Q: The target is a TIGR04076 family protein, possibly a single domain of it: MDLVIRVKEIKGHCPVYKVGDSFTLEDGYRLATNIPLCMHSLASLLPHYNALQVSEPERWGLAGKEDKSKAYVQCLDPCSYTGGGTVIFEISRSGEEQAPTNGG

The starting nanobody, numbered sequentially, is: QVQLVESGGGLVQAGGSLRLSCGASGTTDIPFKMGWYRQASGKQRELVASIFDNGIAEYADSVKGRFTISRDNAKNTVYLQMNSLKPEDTAVYYCKALLITEDYPYTYWGQGTQVTVSS

The two are predicted to dock like this:
């Protein structure tokens, strides 16, 4: 099960991300990205990435109010005090259709 | 409905080359990521190479320097140029595409193409 992490909202000004940026967690452990990543944002993801691959977000108190299949976390930057940006991530488990059989 | 169709597999002698292609049909969206996995008989499926919509690529260590992944976003097609092929590269090669829509991301798989490298 792959996770897709999408930048849903930015409060203030983030020097790293733009709304709509995405990166993935694949094969259980592999972080894959086509953009630079902010280390402060990764710290917010580390406690949750294993659990969110195998269980529903509401078990961890992270479920979206409008869609409980999606999880929401924010980066560590409290922008009203720092003058930087607070990033809200939307985390989804990737659906799969027509997966091939082993031994193909 | 989205479908991935691989082509370009076959039998080749060690040291030879093959070029795999995979086209995505049934969508107007450009896949966020496309790539290739392979599965040798009796082994687990493993990543070979993948490429994002902006052209940034990843490679398994076992193929770095020998394989090159590329994509044509206008055709929704990914290519794998396989050079200096070894018997250990023998496997079924599967195309994978990750599409991200407004609602939910979806992963699609091709049916696979056999690559056989003889000594």
């Amino acid at each position: 099960m792959d996770l897709v992490i999408r930048v849903k909202e930015i409060k203030g000004h983030c020097p790293v991300y733009k709304v709509g940026d995405s990166f993935t967690l694949e094969d259980g452990y592999r972080l894959a990205t086509n953009i630079p990543l902010c280390m402060h944002s990764l710290a917010s993801l580390l406690p949750h990435y294993n659990a969110l691959q195998v269980s529903e977000p509401e078990r961890w108190g992270l479920a979206g109010k409008e869609d409980k299949s999606k999880a929401y976390v924010q980066c560590l930057d409290p922008c009203s005090y720092t003058g930087g940006g607070t990033v809200i991530f939307e985390i989804s488990r990737s659906g799969e259709e027509q997966a091939p059989t082993n031994g193909g | 409905q989205v479908q991935l169709v691989e082509s370009g597999g076959g039998l080749v002698q060690a040291g030879g080359s093959l070029r795999l292609s995979c086209g995505a049909s049934g969508t107007t969206d450009i896949p966020f990521k496309m790539g290739w996995y392979r599965q040798a008989s009796g082994k687990q499926r493993e990543l070979v190479a993948s490429i994002f919509d902006n052209g940034i690529a990843e490679y398994a260590d076992s193929v770095k320097g020998r394989f090159t992944i590329s994509r044509d976003n206008a055709k929704n097609t990914v290519y794998l140029q396989m050079n200096s092929l070894k018997p250990e590269d023998t496997a079924v090669y599967y195309c994978k595409a990750l599409l991200i829509t407004e609602d939910y991301p979806y992963t699609y798989w091709g049916q696979g193409t056999q690559v056989t490298v003889s000594s």

A: All structures and outcomes here are computational predictions, not experimental measurements.

Q: What happens with I56V in CDR2, plus Y104I and T107S in CDR3?

A: Predicted binding is essentially unchanged. V56 still packs against target N34. I104 loses the tyrosine's contacts with target D67 and K70, while S107 gives up a hydrogen bond to target S94 but extends backbone pairing to E97. Gains may offset losses, and the starting design remains the current lead.

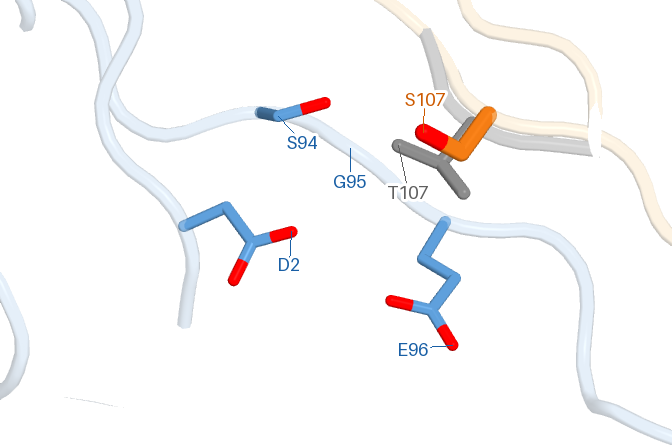
T107S near target S94, G95 and E96, with the old side chain gray, the new one orange and target residues blue. Here and below, any dashes link polar atoms that lie close in one sampled model; a bond that most other predictions lack is treated as absent in the text.

Q: And T101N with Y104R, both in CDR3?

A: The modelled interface improves, making this the current lead. Position 101 only grazes target R6 either way, and R104 leaves target D67 and K70 to brush R93 and G95. Binder K96 gains a salt bridge to target E26, which may help, but the replaced residues' contacts explain little.

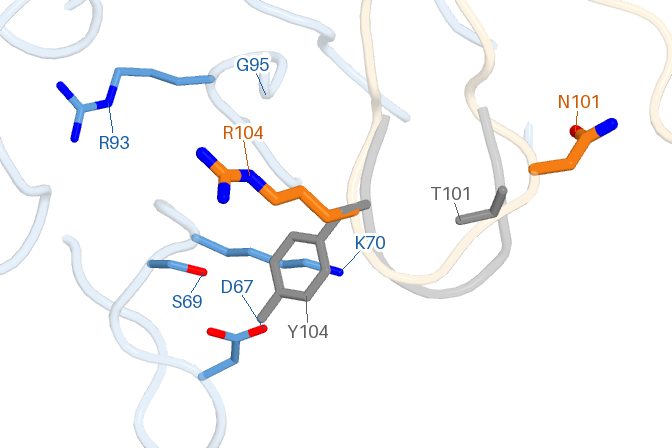
Y104R and T101N with target D67, K70, R93 and G95.

Q: What about D53N and E58R in CDR2?

A: Predicted affinity decreases. N53 keeps the hydrogen bond to target N34. R58 reaches target E26 but turns a salt bridge with target R30 into a pairing of like charges, a plausible cost.

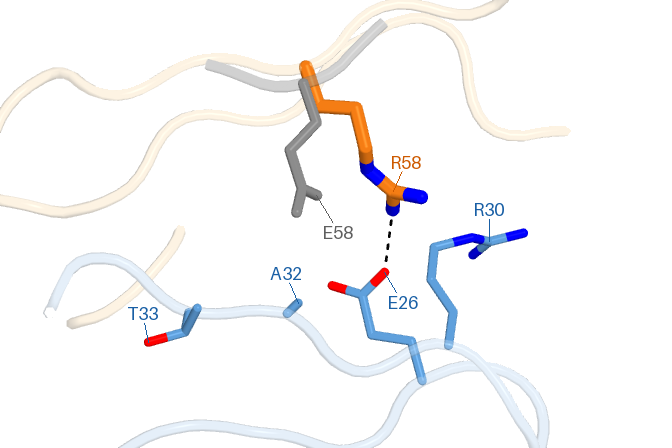
E58R with target E26 and R30.

Q: Suppose E58R comes with I56R in CDR2 and F32Y in CDR1?

A: This is expected to be a weaker binder. Y32 adds hydrogen bonds to target S22 and N34, but R56 loses isoleucine's packing on N34. R58 lies against target R30 with no compensating salt bridge.

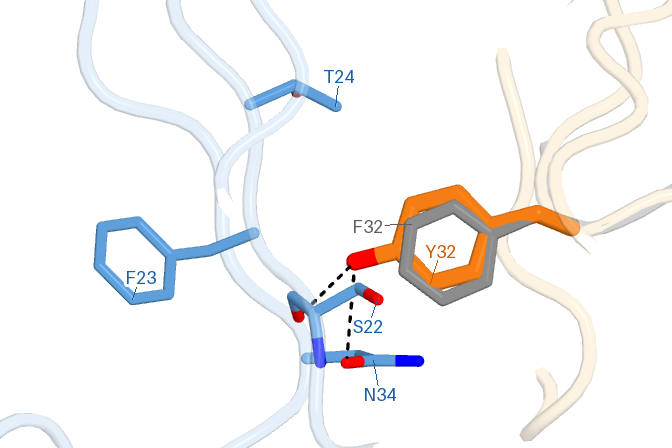
F32Y with target S22, T24 and N34.

Q: How does F52S in CDR2 fare with D103W in CDR3?

A: Predicted binding is sharply reduced, and no reliable pose emerges. In the current lead, F52 covers target A32, T33 and N34, and D103's backbone bonds to target K70. Losing the ring or adding tryptophan's bulk could be responsible.

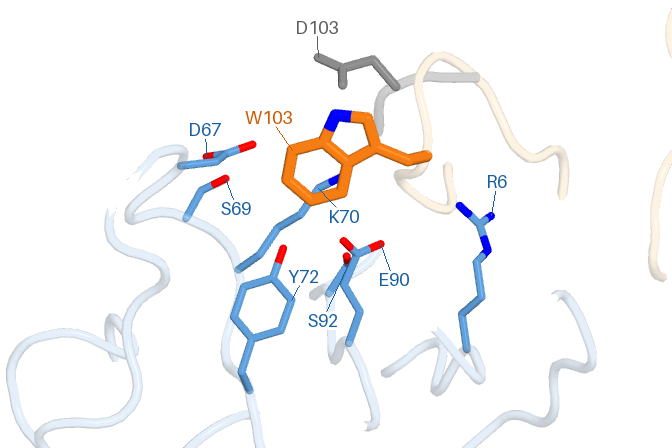
D103W, laid onto the earlier design's pose, near target R6, K70 and E90.

Q: What do the CDR2 replacements N54L and E58Q do?

A: They are predicted to impair binding. L54 makes less contact with target N34 than asparagine does, and neutral Q58 forfeits the salt bridge to target R30. Binder Y37 also loses its hydrogen bond to R30.

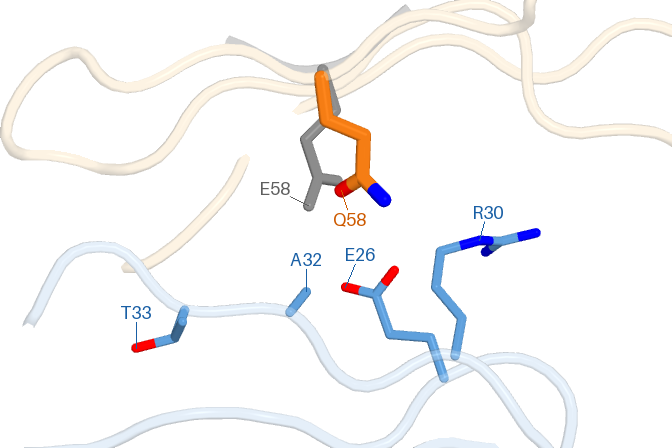
E58Q with target E26, R30 and A32.

Q: And F52Y in CDR2, with N101L and Y106R in CDR3?

A: The modelled interface deteriorates severely, leaving the pose uncertain. The replacements alter F52's packing site at target A32 to N34, a marginal contact with target R6, and Y106's packing on target G95 and E96. No single cause can be identified.

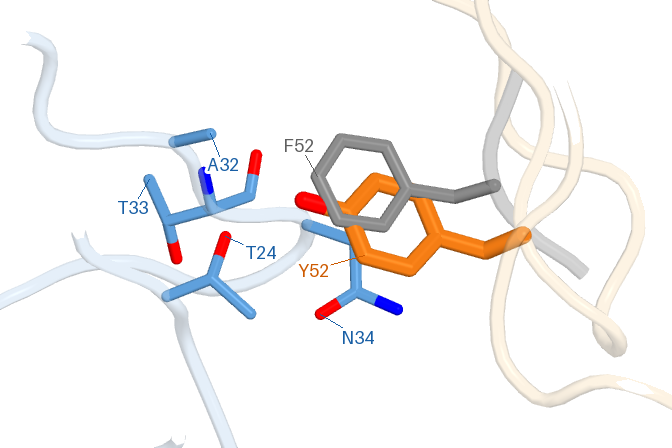
F52Y with target A32, T33 and N34.

Q: What follows from F32H in CDR1, with D103E and Y106S in CDR3?

A: Predicted affinity decreases steeply, without a trustworthy pose. Histidine is more polar than F32, which rests on target S22 and T24, and serine offers less surface than Y106. Both could weaken packing, while E103's effect is unclear.

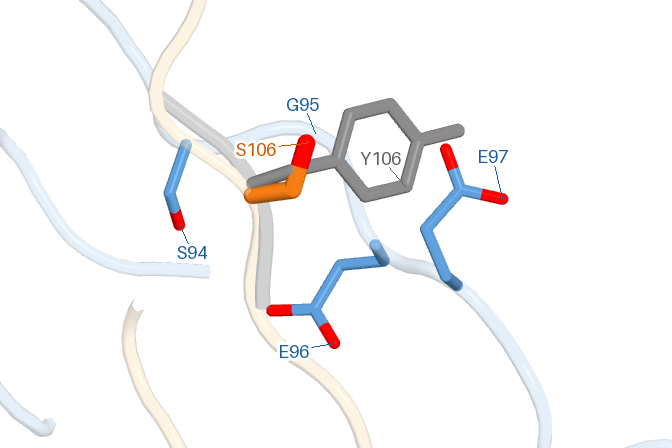
Y106S with target G95, E96 and E97.

Q: What if D103E accompanies F32S and N101I?

A: A much weaker binder is expected, and its placement is unresolved. Serine removes the ring from target S22 and T24, perhaps costing more than the CDR3 replacements near target R6 and K70.

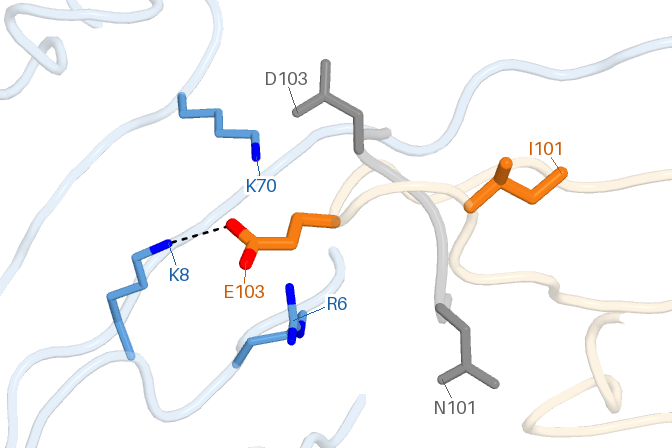
D103E and N101I with target R6, K8 and K70.

Q: And F32H with I56L in CDR2?

A: Predicted binding is greatly reduced, with no dependable pose. CDR3's sequence is untouched, which points to the neighboring sites at target S22, T24 and N34. Leucine's different branching could contribute alongside the histidine.

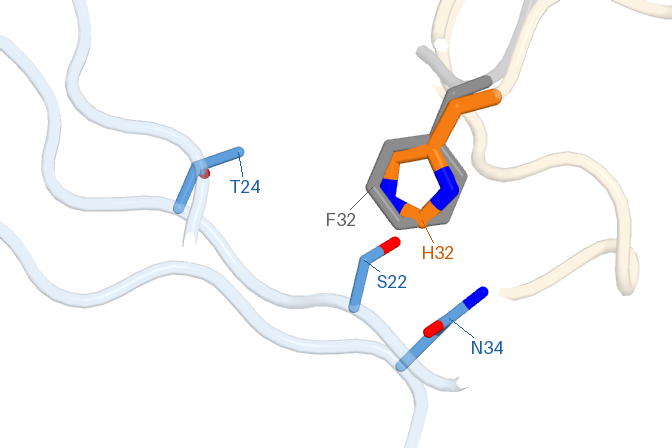
F32H with target S22, T24 and N34.

Q: How does K33T in CDR1 combine with E58R?

A: The pair is predicted to improve binding and gives the current lead. K33 had bridged to target E26 while sitting near positively charged R30. T33 makes no lasting contact, and R58 takes over the E26 salt bridge without crowding R30. Binder T107 and W109 also gain backbone bonds to target E97. Since the weaker E58R designs retain K33, arginine may suit this site only once the lysine is gone.

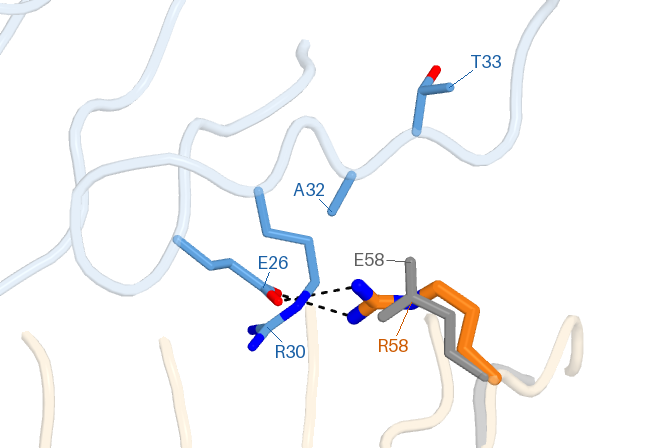
E58R with target E26, R30 and A32.

Q: What about N54S in CDR2 and R104S in CDR3?

A: Predicted affinity stays about the same, so neither is kept. S54 preserves the hydrogen bond to target N34, and S104 gives up only glancing contacts around target G95. Both positions appear to tolerate a small polar residue.

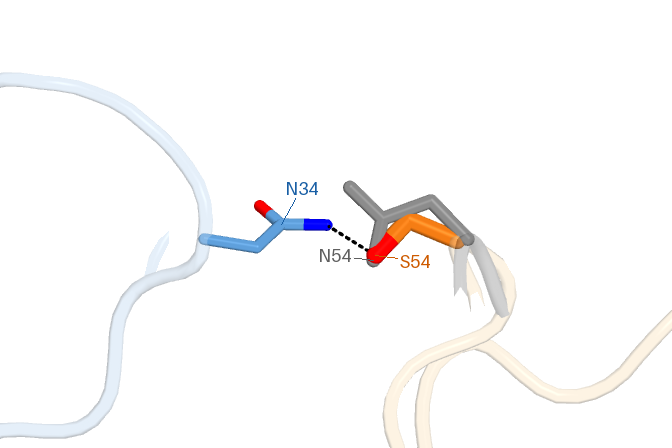
N54S with target N34.

Q: And P31F and F32Y in CDR1, with Y106M in CDR3?

A: Predicted binding is improved, and this becomes the current lead. Position 31 has no steady contact before or after. Y32 keeps the packing on target S22 and T24, and its hydroxyl allows a hydrogen bond to S22's backbone. Flexible M106 lies along target G95 to E97, adding contact with E96. The credit cannot be divided among them.

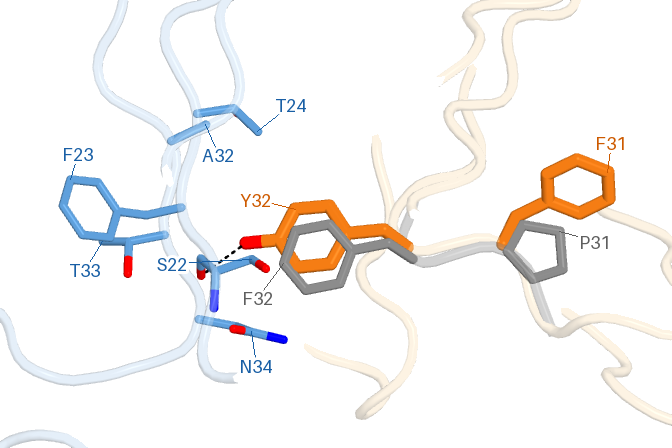
F32Y and P31F with target S22, T24 and N34.

Q: What comes of I56F and R58F in CDR2?

A: The modelled interface deteriorates markedly. F56 loses the packing on target N34 and merely skims T33. F58 cannot form arginine's salt bridge to target E26 and finds no stable partner, so added hydrophobic bulk seems unhelpful here.

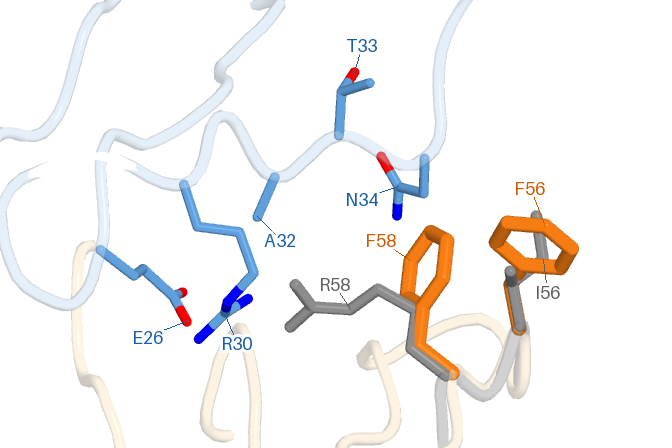
R58F and I56F with target E26, T33 and N34.

Q: What about D53N in CDR2 with R104Y in CDR3?

A: Predicted binding is effectively unchanged, and the current lead stays. N53 still bonds to target N34, suggesting the charge is dispensable. Y104 regains target D67 and K70, but binder E102 loses its backbone bond to K70.

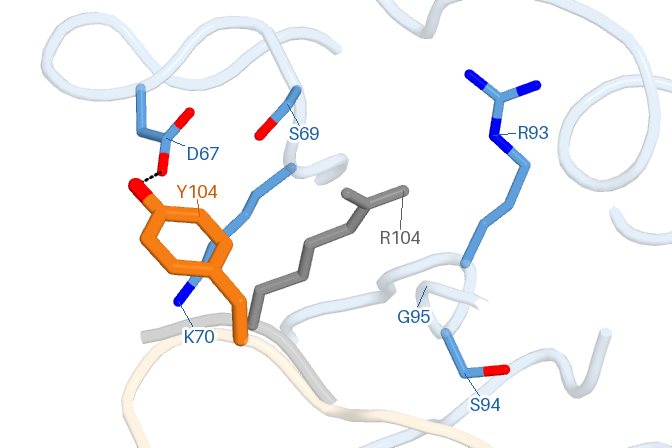
R104Y with target D67, K70 and G95.

Q: And Y32F in CDR1 with R58N in CDR2?

A: Predicted affinity decreases. F32 still packs but loses the hydrogen bond to target S22, and the shorter, neutral N58 leaves target E26 without its salt bridge. Either loss could matter.

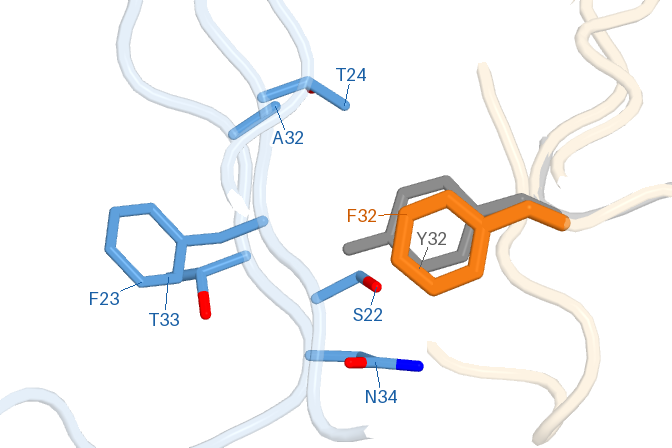
Y32F with target S22, T24 and N34.

Q: How do Y32K, F52Y and T107R, one in each CDR, fare?

A: They are predicted to impair binding severely. K32 bonds to target N34 but abandons S22 and T24, while Y52 gains a bond to target T33 and loses A32. R107 forms salt bridges with target D2, D27 and E96. These new polar contacts apparently cannot make up for the lost aromatic packing.

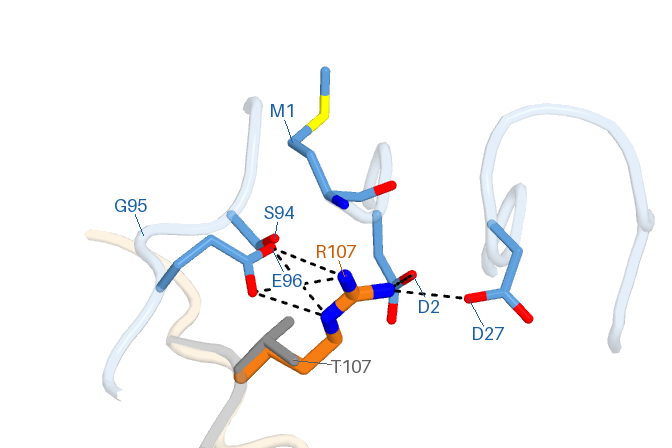
T107R with target D2, D27 and E96.

Q: What if Y32W and F52Y come with I100A in CDR3?

A: Predicted binding is drastically reduced, and the pose is unreliable. Larger side chains may fit poorly at target S22 and A32, while alanine removes most of the side chain resting on target V4 and R6.

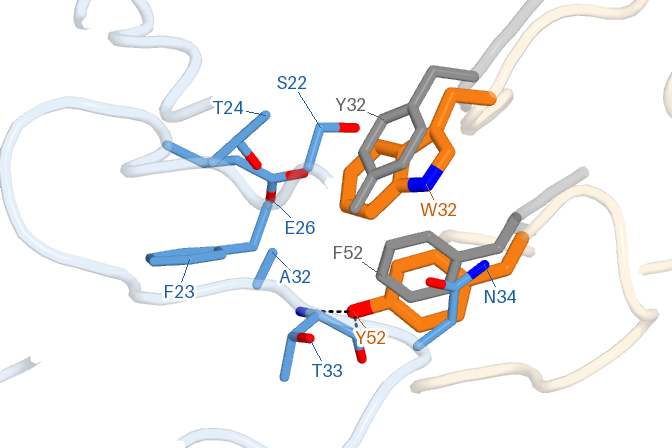
Y32W and F52Y with target S22, T24, A32 and N34.

Q: And F52V in CDR2 with P105T in CDR3?

A: This is expected to be a far weaker binder. V52 touches target N34 but no longer A32 or T33. T105 keeps the backbone bond to target G95 but loses packing on S92, along with proline's rigidity. Binder R58's salt bridge to target E26 disappears too.

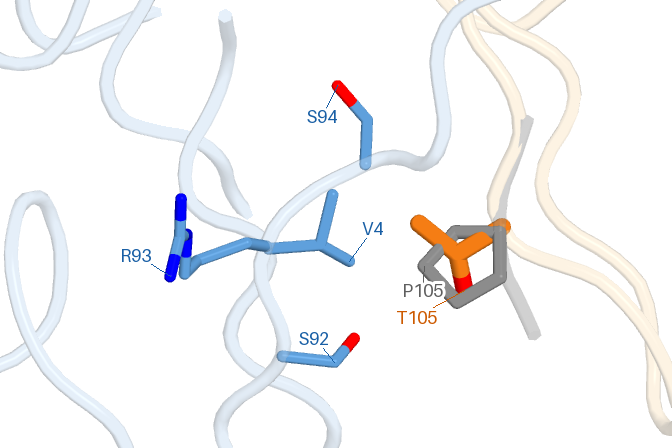
P105T with target V4, S92 and S94.

Q: Which design is best overall?

A: It carries P31F, F32Y, K33T, E58R, T101N, Y104R and Y106M, with a confidently modelled interface and predicted binding far better than at the start: QVQLVESGGGLVQAGGSLRLSCGASGTTDIFYTMGWYRQASGKQRELVASIFDNGIARYADSVKGRFTISRDNAKNTVYLQMNSLKPEDTAVYYCKALLINEDRPMTYWGQGTQVTVSS

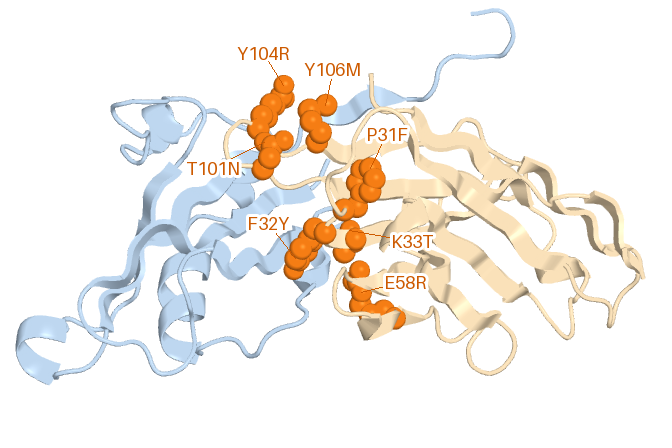
The final complex, with the target pale blue, the binder pale orange and side chains differing from the start as orange spheres.

Q: What does this target want from a binder?

A: The predictions favor tyrosine or phenylalanine at binder position 32, against target S22 and T24, and phenylalanine at 52, across target A32 to N34. Around target N34, they favor small hydrogen-bonding residues at 53 and 54 and isoleucine or valine at 56. Position 58 does best charged, as arginine facing target E26 when 33 is threonine.

In CDR3, the best model rests L98, I100 and P105 on target V4, lays M106 along target G95 to E97, and pairs the backbone of P105, T107 and W109 with the target's G95 to A99 stretch. Position 104 appears permissive.

The predictions argue against replacing F52, putting anything but tyrosine or phenylalanine at 32, adding bulk at 56, neutralizing 58, or combining R58 with K33 near target R30. Every design changes several residues, so these individual preferences remain inferences.